The site on this target, 2-amino-4-hydroxy-6-hydroxymethyldihydropteridine diphosphokinase from Prevotellaceae, poses a mixed chemical problem. Its helices and loops set acidic and small polar side chains beside hydrophobic ones, so a nanobody has to cover greasy patches while accommodating the charges around them.

Target sequence: MEKTNEHIITACVGTNVDHQSNITKAREILDSTFADCRFSRVMQTLPIGMENTNVRFANMLVVFKSTFDTEEVVSTLKHIEALCGDTRIARRRGEIVMDIDMLKYDEERFHLSDWQRHYVKALMEEMQLLQLTNV

Starting nanobody: QVQLVESGGGLVRTGGSLRLSCAASGSLNGQYRAKWYRQAPGLQREWIATIRVLGQVDYASSVEGRFTGSRENEETVYLYLNNLEPEDTAVYYCEVFSVINFRSYWGQGTQVTVSS

Backbone model:
């Protein structure tokens, strides 16, 4: 059988409710779904645009491999959000049970505004995910 | 309630082959990850292979190239054991993690014995 055409993907994971439980669930489902998952440490952050609240996010990054194209990866990540219990109803209450967004697919970047967030910069550096000057 | 049944073990000679299966009862709807382990007498349990939700398989270096994991349908995973050696003698276990139920299930194990 042919060798796989694997891609390397980086995604950000976030939740503002039941942090330990939801981060644990996301790790297990991601690791069950994609190959070679590497997870960052978890950082607590404040949500952008939610003034006058003490609601905090737990955020982490995950790096994994897949033979899927970008649309298939995004679709799979949305499915995982739902498996973790994220719902439209919960979001109306301000509860982000699970948010998983692809940031990088090989050398292509996504969700560019998220790259400016402190936790993304810090965790990308810690995981050595920033692009090097050589090939 | 989900129960797992491993089958396909037995006695074979060195160089022989076996196909192990792990069948889940109940509705997992194909939304699970399976792992194969083995445990020889007096040794710690050894991870052999992971068959992921989407079908990708990873192997321990000790069996890579000889063992093949696969999913043929939504309810059953397989482990094909080829070029068996006496050191492969062990009880083989299947663990299924359901991403729907967020829970692991274990089978009772199936004995593989490889003779000289």
């Amino acid at each position: 059988m042919e060798k796989t055409n694997e891609h390397i993907i980086t995604a950000c994971v976030g939740t503002n409710v039941d942090h330990q439980s939801n981060i644990t669930k996301a790790r297990e489902i991601l690791d069950s779904t994609f190959a070679d998952c590497r997870f960052s440490r978890v950082m607590q952050t404040l949500p952008i645009g939610m003034e006058n609240t003490n609601v905090r996010f737990a955020n982490m990054l995950v790096v994994f491999k897949s033979t899927f194209d970008t649309e298939e990866v995004v679709s799979t990540l949305k499915h995982i959000e739902a498996l973790c219990g994220d719902t439209r109803i919960a979001r109306r209450r301000g509860e982000i049970v699970m948010d998983i967004d692809m940031l990088k697919y090989d050398e292509e970047r996504f969700h560019l505004s998220d790259w400016q967030r402190h936790y993304v910069k810090a965790l990308m550096e810690e995981m050595q995910l920033l692009q090097l000057t050589n090939v | 309630q989900v129960q797992l049944v491993e089958s396909g073990g037995g006695l074979v000679r060195t160089g022989g082959s076996l196909r192990l299966s792990c069948a889940a009862s109940g509705s997992l709807n194909g939304q699970y990850r399976a792992k194969w382990y083995r445990q020889a007498p007096g040794l710690q349990r050894e991870w052999i292979a992971t068959i992921r939700v989407l079908g990708q398989v990873d192997y321990a270096s000790s069996v890579e190239g000889r063992f093949t994991g696969s999913r043929e349908n939504e309810e059953t995973v397989y482990l094909y054991l080829n070029n068996l050696e006496p050191e492969d003698t062990a009880v083989y276990y299947c663990e299924v993690f359901s991403v729907i139920n967020f829970r692991s299930y274990w089978g009772q194990g199936t004995q593989v014995t490889v003779s000289s």

Numbering runs sequentially along each chain, without an antibody scheme. Every structure and effect on binding here is a computed prediction, not a measurement.

At the start, the binder's CDR1 hydrogen-bonds to target H79 through Q31 and rests on target S32 through R33. In CDR2, R52, V53 and L54 cover the target's D31 to A35 stretch and F68. In CDR3, F97, V99 and F102 lie against the target helix carrying K25, E28 and I29, with V99 also reaching L83. Each round alters the working design, the best one so far.

What does L54I+D58T do in CDR2? Result: predicted affinity is higher, and both substitutions are kept. I54 retains leucine's contacts with target T33 and F68 and adds F34. D58 sat near the like charge of target D36, whereas neutral T58 makes no lasting contact. Better packing, less repulsion or both could be responsible.

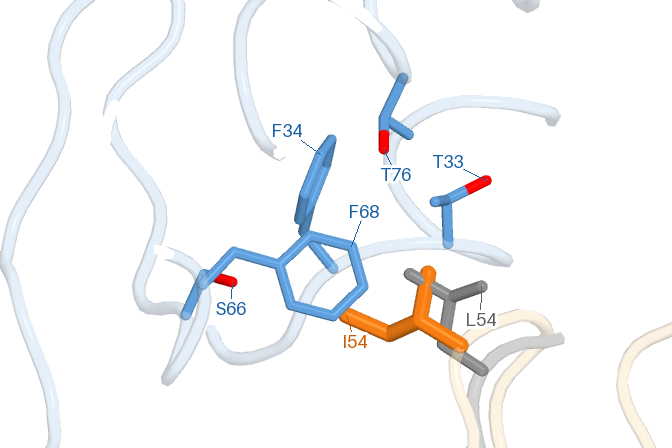
L54I beside target T33, F34 and F68, with the old side chain gray, the new one orange and target residues blue. In every panel, a dashed line is a polar contact in that particular model; the text goes by what most predictions agree on, which may be fewer bonds.

How does an aromatic ring fare at the same position, with I54Y? Result: the modelled interaction gets stronger, and Y54 joins the working design. Tyrosine stays on target T33 and F68 but gives up F34, and binder Q56 loses a hydrogen bond to target E6. Those losses do not explain a gain, though a broad ring may suit the surface by F68.

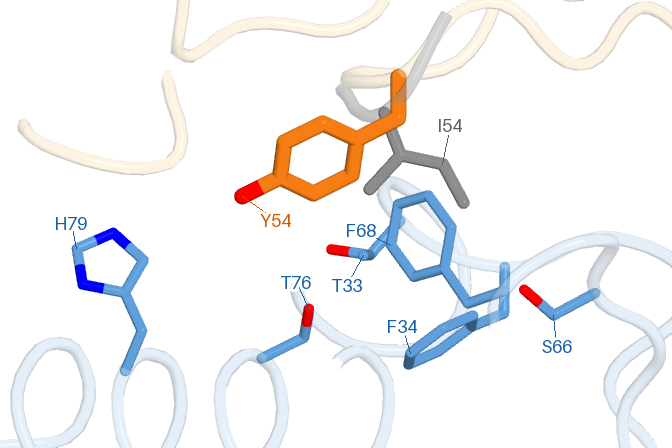
I54Y among target T33, F34, F68, T76 and H79.

Does a ring matter in CDR3, with I100Y? Result: predicted affinity is about the same, so I100 stays. Either side chain only grazes target L83, which suggests that the extra bulk has little to press against.

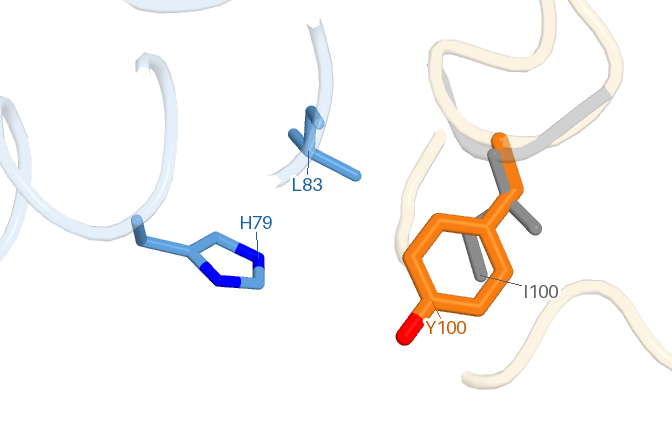
I100Y near target H79 and L83.

What about lengthening the neighboring amide, with N101Q? Result: the modelled interaction is essentially unchanged, and N101 remains. Neither residue makes a persistent contact with the target.

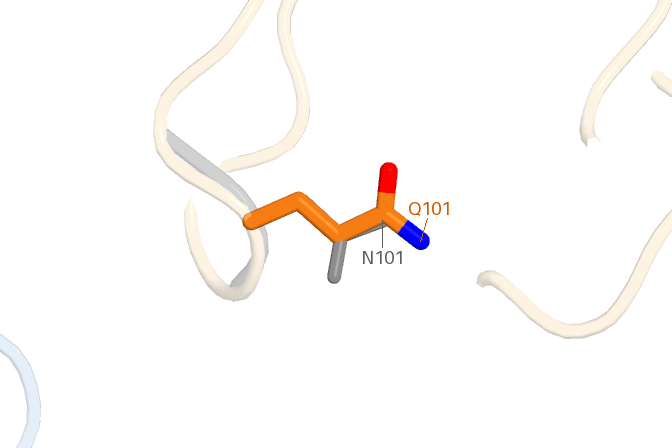
N101Q, with no target residue near enough to draw.

What follows from R33H+F97V, in CDR1 and CDR3? Result: predicted affinity is far lower, and the pair is dropped. In the working design, R33 lies on target S32 and forms a salt bridge with E28, against which F97 also packs. The variant cannot be placed with confidence. Both replacements are shorter and histidine is mostly uncharged, but their effects cannot be separated.

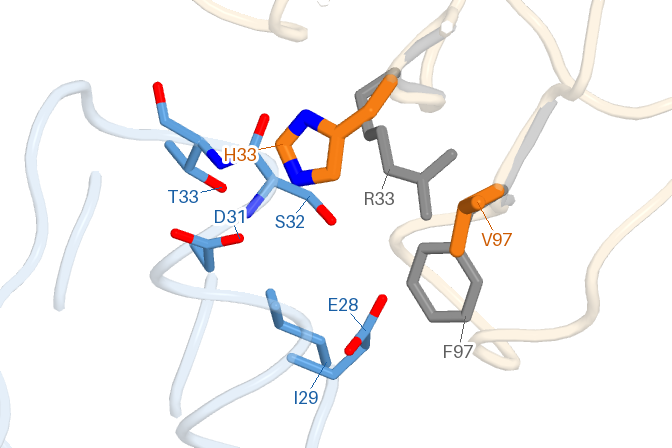
R33H+F97V superimposed on the earlier design's pose, by target E28, I29, D31, S32 and T33.

Can the tyrosine move within CDR2, through R52Y+Y54L? Result: predicted affinity stays about level, and the working design stands. Y52 covers target S32 through A35 as arginine did, without its hydrogen bonds to the backbone of D31 and F34. L54 keeps T33 and F68, while binder Q56 loses its hold on A35. The substitutions could each be neutral, or they could cancel.

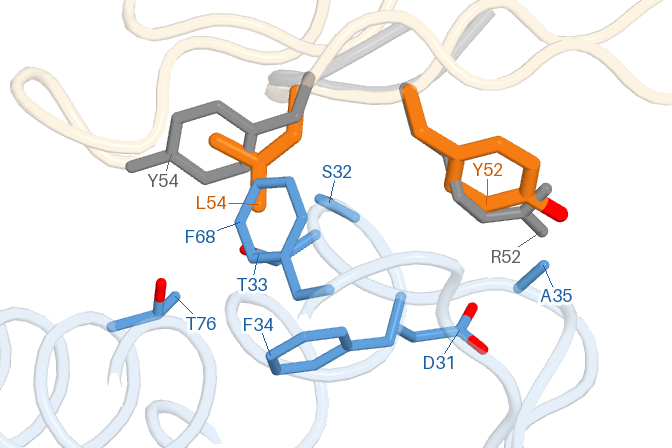
R52Y+Y54L against target D31 to A35, F68 and T76.

How do larger aromatics behave, in Y54W+F102Y? Result: the modelled interaction gets much weaker, so neither is kept. W54 still meets target T33 and F68. In CDR3, Y102 holds K25 and E28 but loses I29. The added hydroxyl may pull that ring off a hydrophobic partner, or tryptophan may fit poorly; this round cannot say which.

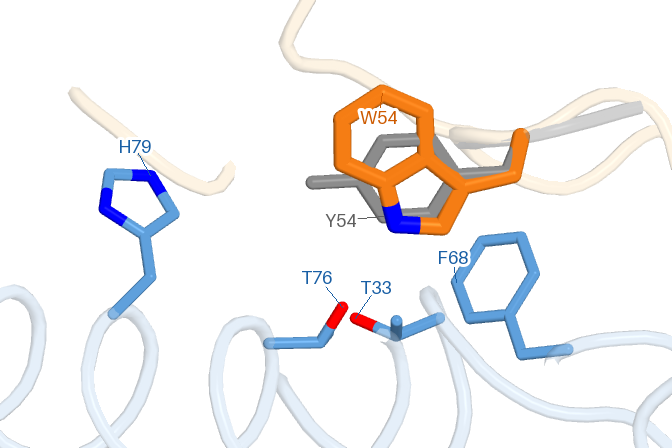
Y54W beside target T33, F68, T76 and H79.

What happens when R52G removes a side chain altogether? Result: predicted affinity falls steeply, and R52 stays. Arginine's backbone hydrogen bonds and packing along target S32 to A35 give way to a faint touch on S32. Binder Q56 also loses its hydrogen bond to the A35 backbone. Glycine probably leaves this stretch uncovered and may loosen CDR2.

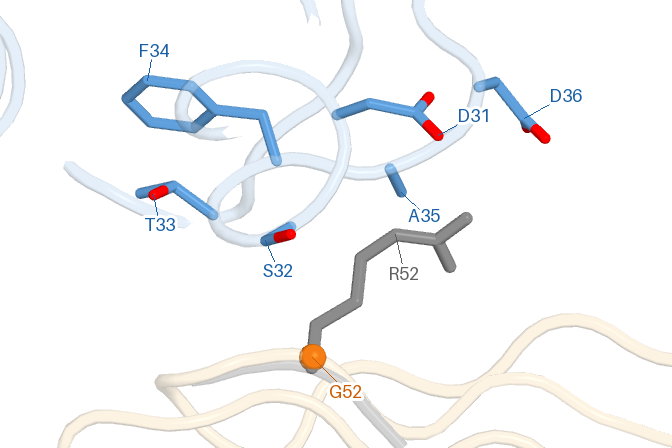
R52G facing target D31 to D36.

And R52Y on its own? Result: predicted affinity is higher, and Y52 is carried forward. The ring covers target S32, T33, F34 and A35, apparently well enough to outweigh losing arginine's hydrogen bonds. Binder Q56 leaves A35 and bonds to target E6 again. This variant differs from R52Y+Y54L only at 54, so leucine there seems to have offset the benefit.

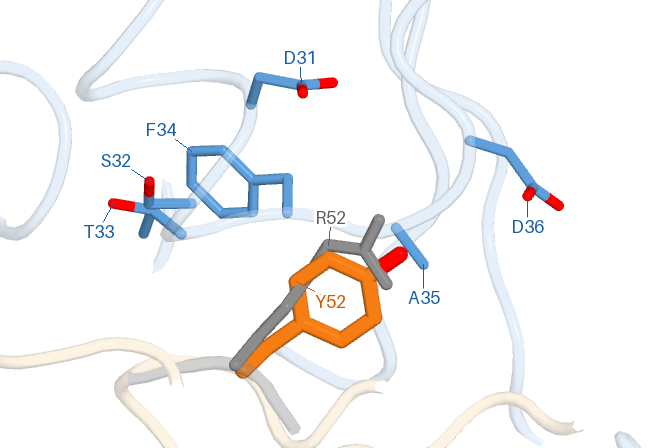
R52Y alongside target D31 to D36.

How does a flexible hydrophobic chain compare, in Y52M? Result: the modelled interaction is far weaker, and tyrosine stays. Methionine keeps target F34 and A35 but lets go of S32 and T33, suggesting that hydrophobicity without full coverage is not enough.

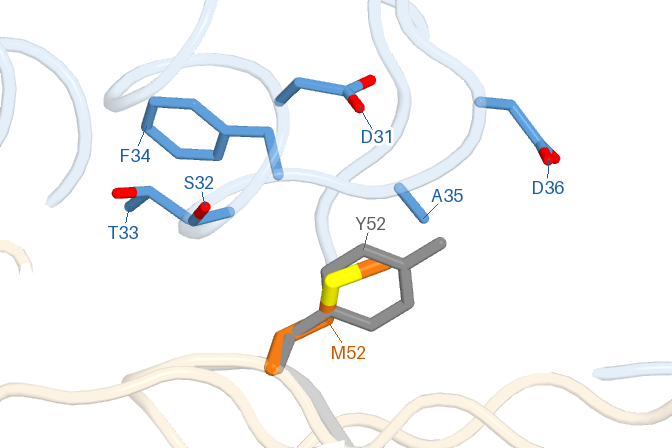
Y52M next to target D31 to D36.

What does the bigger ring system of Y52W do? Result: predicted affinity is much lower, and the substitution is discarded. Where tyrosine spanned target S32 to A35, the tryptophan variant yields no reliable binding arrangement. It may be too wide, though there are no contacts to confirm that.

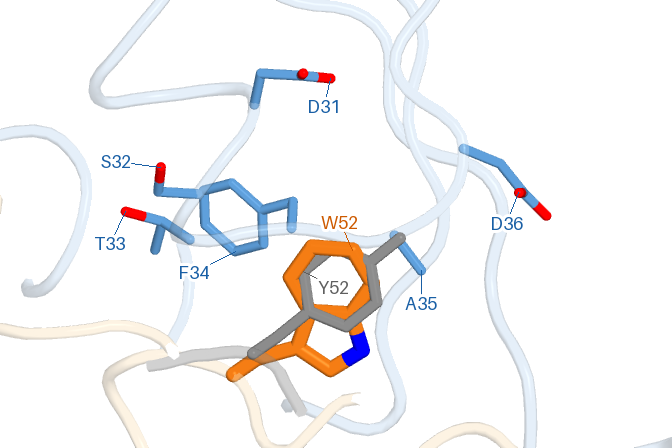
Y52W with target D31 to D36.

Back in CDR1, what is the effect of R33L? Result: the modelled interaction weakens sharply, so R33 is retained. Both residues pack on target S32, and the earlier salt bridge is not seen in this working design, so direct contacts do not explain the drop. Arginine's positive charge may still matter near the acidic E28 and D31.

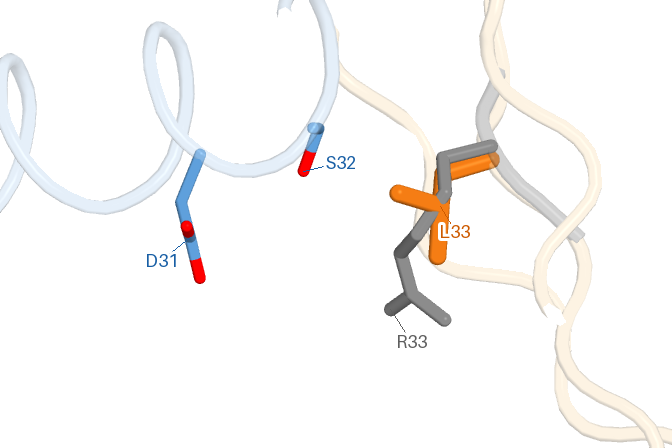
R33L by target D31 and S32.

What if Y52K returns a positive charge to CDR2? Result: predicted affinity is far lower, and Y52 remains. Lysine makes the hydrogen bonds to the target's D31 and F34 backbone that arginine made, and packs on S32 and F34, but misses T33 and A35. Tyrosine and arginine both have flat groups and cover the whole stretch, which seems to count for more than those bonds.

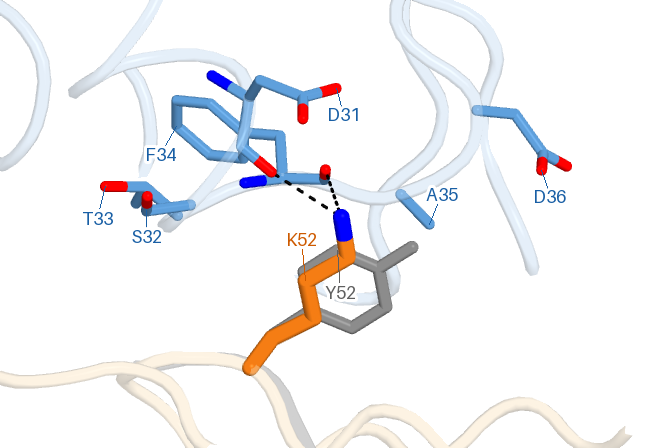
Y52K along target D31 to D36.

How does a polar ring do in CDR3, with F102H? Result: the modelled interaction gets weaker, and F102 stays. Histidine keeps target K25 and swaps packing on E28 for a hydrogen bond, but loses I29, as Y102 did. The new bond apparently does not repay the lost hydrophobic contact.

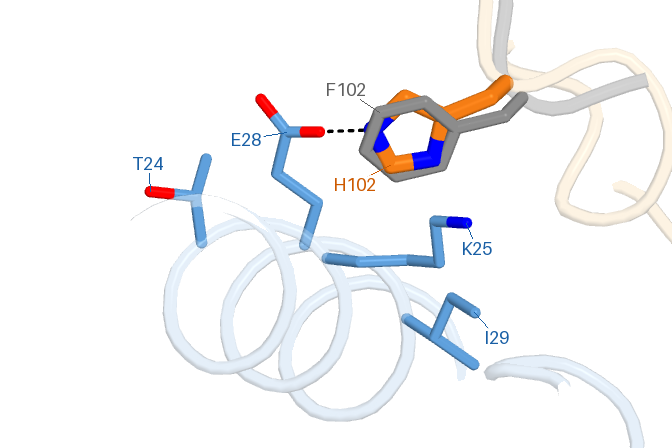
F102H against target T24, K25, E28 and I29.

What comes of R33D+Y54H, in CDR1 and CDR2? Result: predicted affinity drops a long way, and both are set aside. R33 lay on target S32, and Y54 on T33, F68 and by now T76; the variant has no trustworthy placement. Aspartate could be repelled by the nearby acids and histidine could cover too little, but neither effect is isolated.

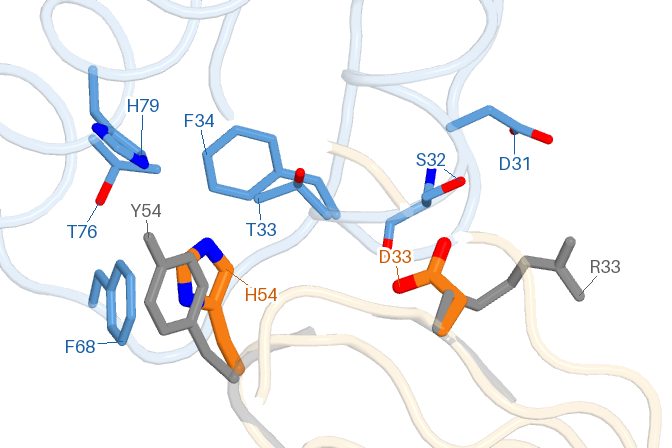
R33D+Y54H overlaid on the earlier design's pose, near target D31 to F34, F68, T76 and H79.

Does it matter if CDR3 trades a ring for a branched chain, in F97L? Result: predicted affinity is lower, so F97 is kept. Leucine still packs on target E28, but binder V99 loses target L83. The ring may help position the rest of the loop.

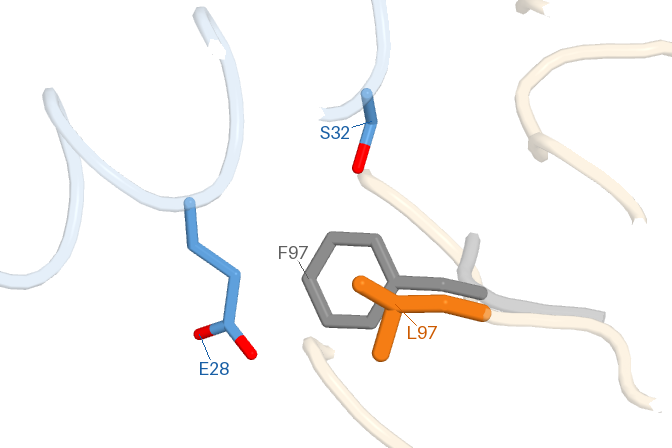
F97L beside target E28 and S32.

How do Y54L+I100Y behave together? Result: the modelled interaction gets weaker, and the pair is not adopted. L54 keeps target T33 and F68 but not T76, Y100 only brushes L83 as isoleucine did, and binder F97 gains a contact with target S32. Since I100Y alone made little difference earlier, losing the ring at 54 is the likelier cause.

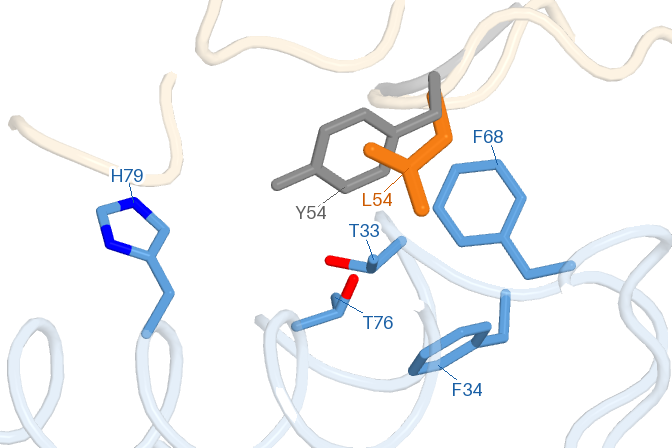
Y54L among target T33, F34, F68, T76 and H79.

What about branching closer to the backbone, with F97I? Result: predicted affinity is far lower, and F97 stays. Isoleucine has no stable contact where the ring met target E28. Binder V99 loses target I29 and L83, and binder Q31 its hydrogen bond to H79, although R33 gains one to the target's D31 backbone. Such widespread changes suggest that F97 supports the loops around it.

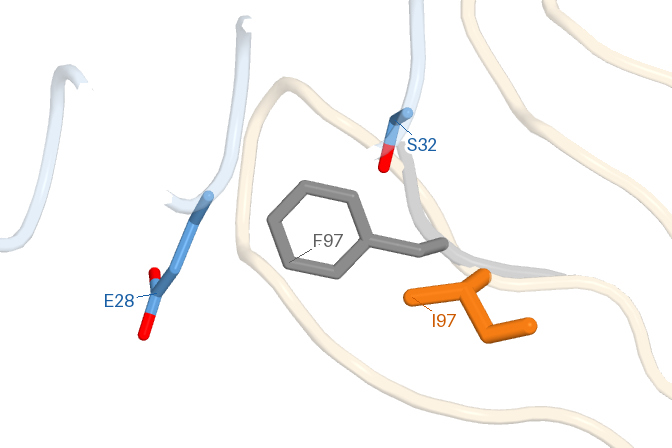
F97I near target E28 and S32.

The best design overall carries R52Y+L54Y+D58T. Its modelled interface is confident, and its predicted affinity is far higher than that of the starting nanobody.

Final sequence: QVQLVESGGGLVRTGGSLRLSCAASGSLNGQYRAKWYRQAPGLQREWIATIYVYGQVTYASSVEGRFTGSRENEETVYLYLNNLEPEDTAVYYCEVFSVINFRSYWGQGTQVTVSS

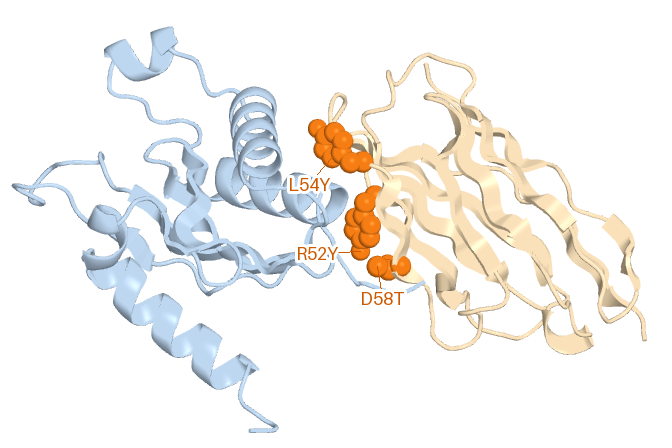
The final complex, with the target pale blue, the binder pale orange and side chains that differ from the start as orange spheres.

For this target, the predictions favor well-fitted aromatic rings. In CDR2 that means tyrosine at 52 across target S32 to A35, and tyrosine at 54 on T33, F68 and T76. In CDR3 it means phenylalanine at 97 on target E28, and at 102 reaching I29. Arginine is preferred at binder position 33, and a neutral residue at 58 may help, though it was never tested alone. The binder's Q31, V53, Q56 and V99 complete the interface but were not varied, while the substitutions tried alone at 100 and 101 make little difference. The predictions argue against glycine, methionine, lysine or tryptophan at 52, branched aliphatic chains at 97, a polar ring at 102 and giving up the arginine at 33.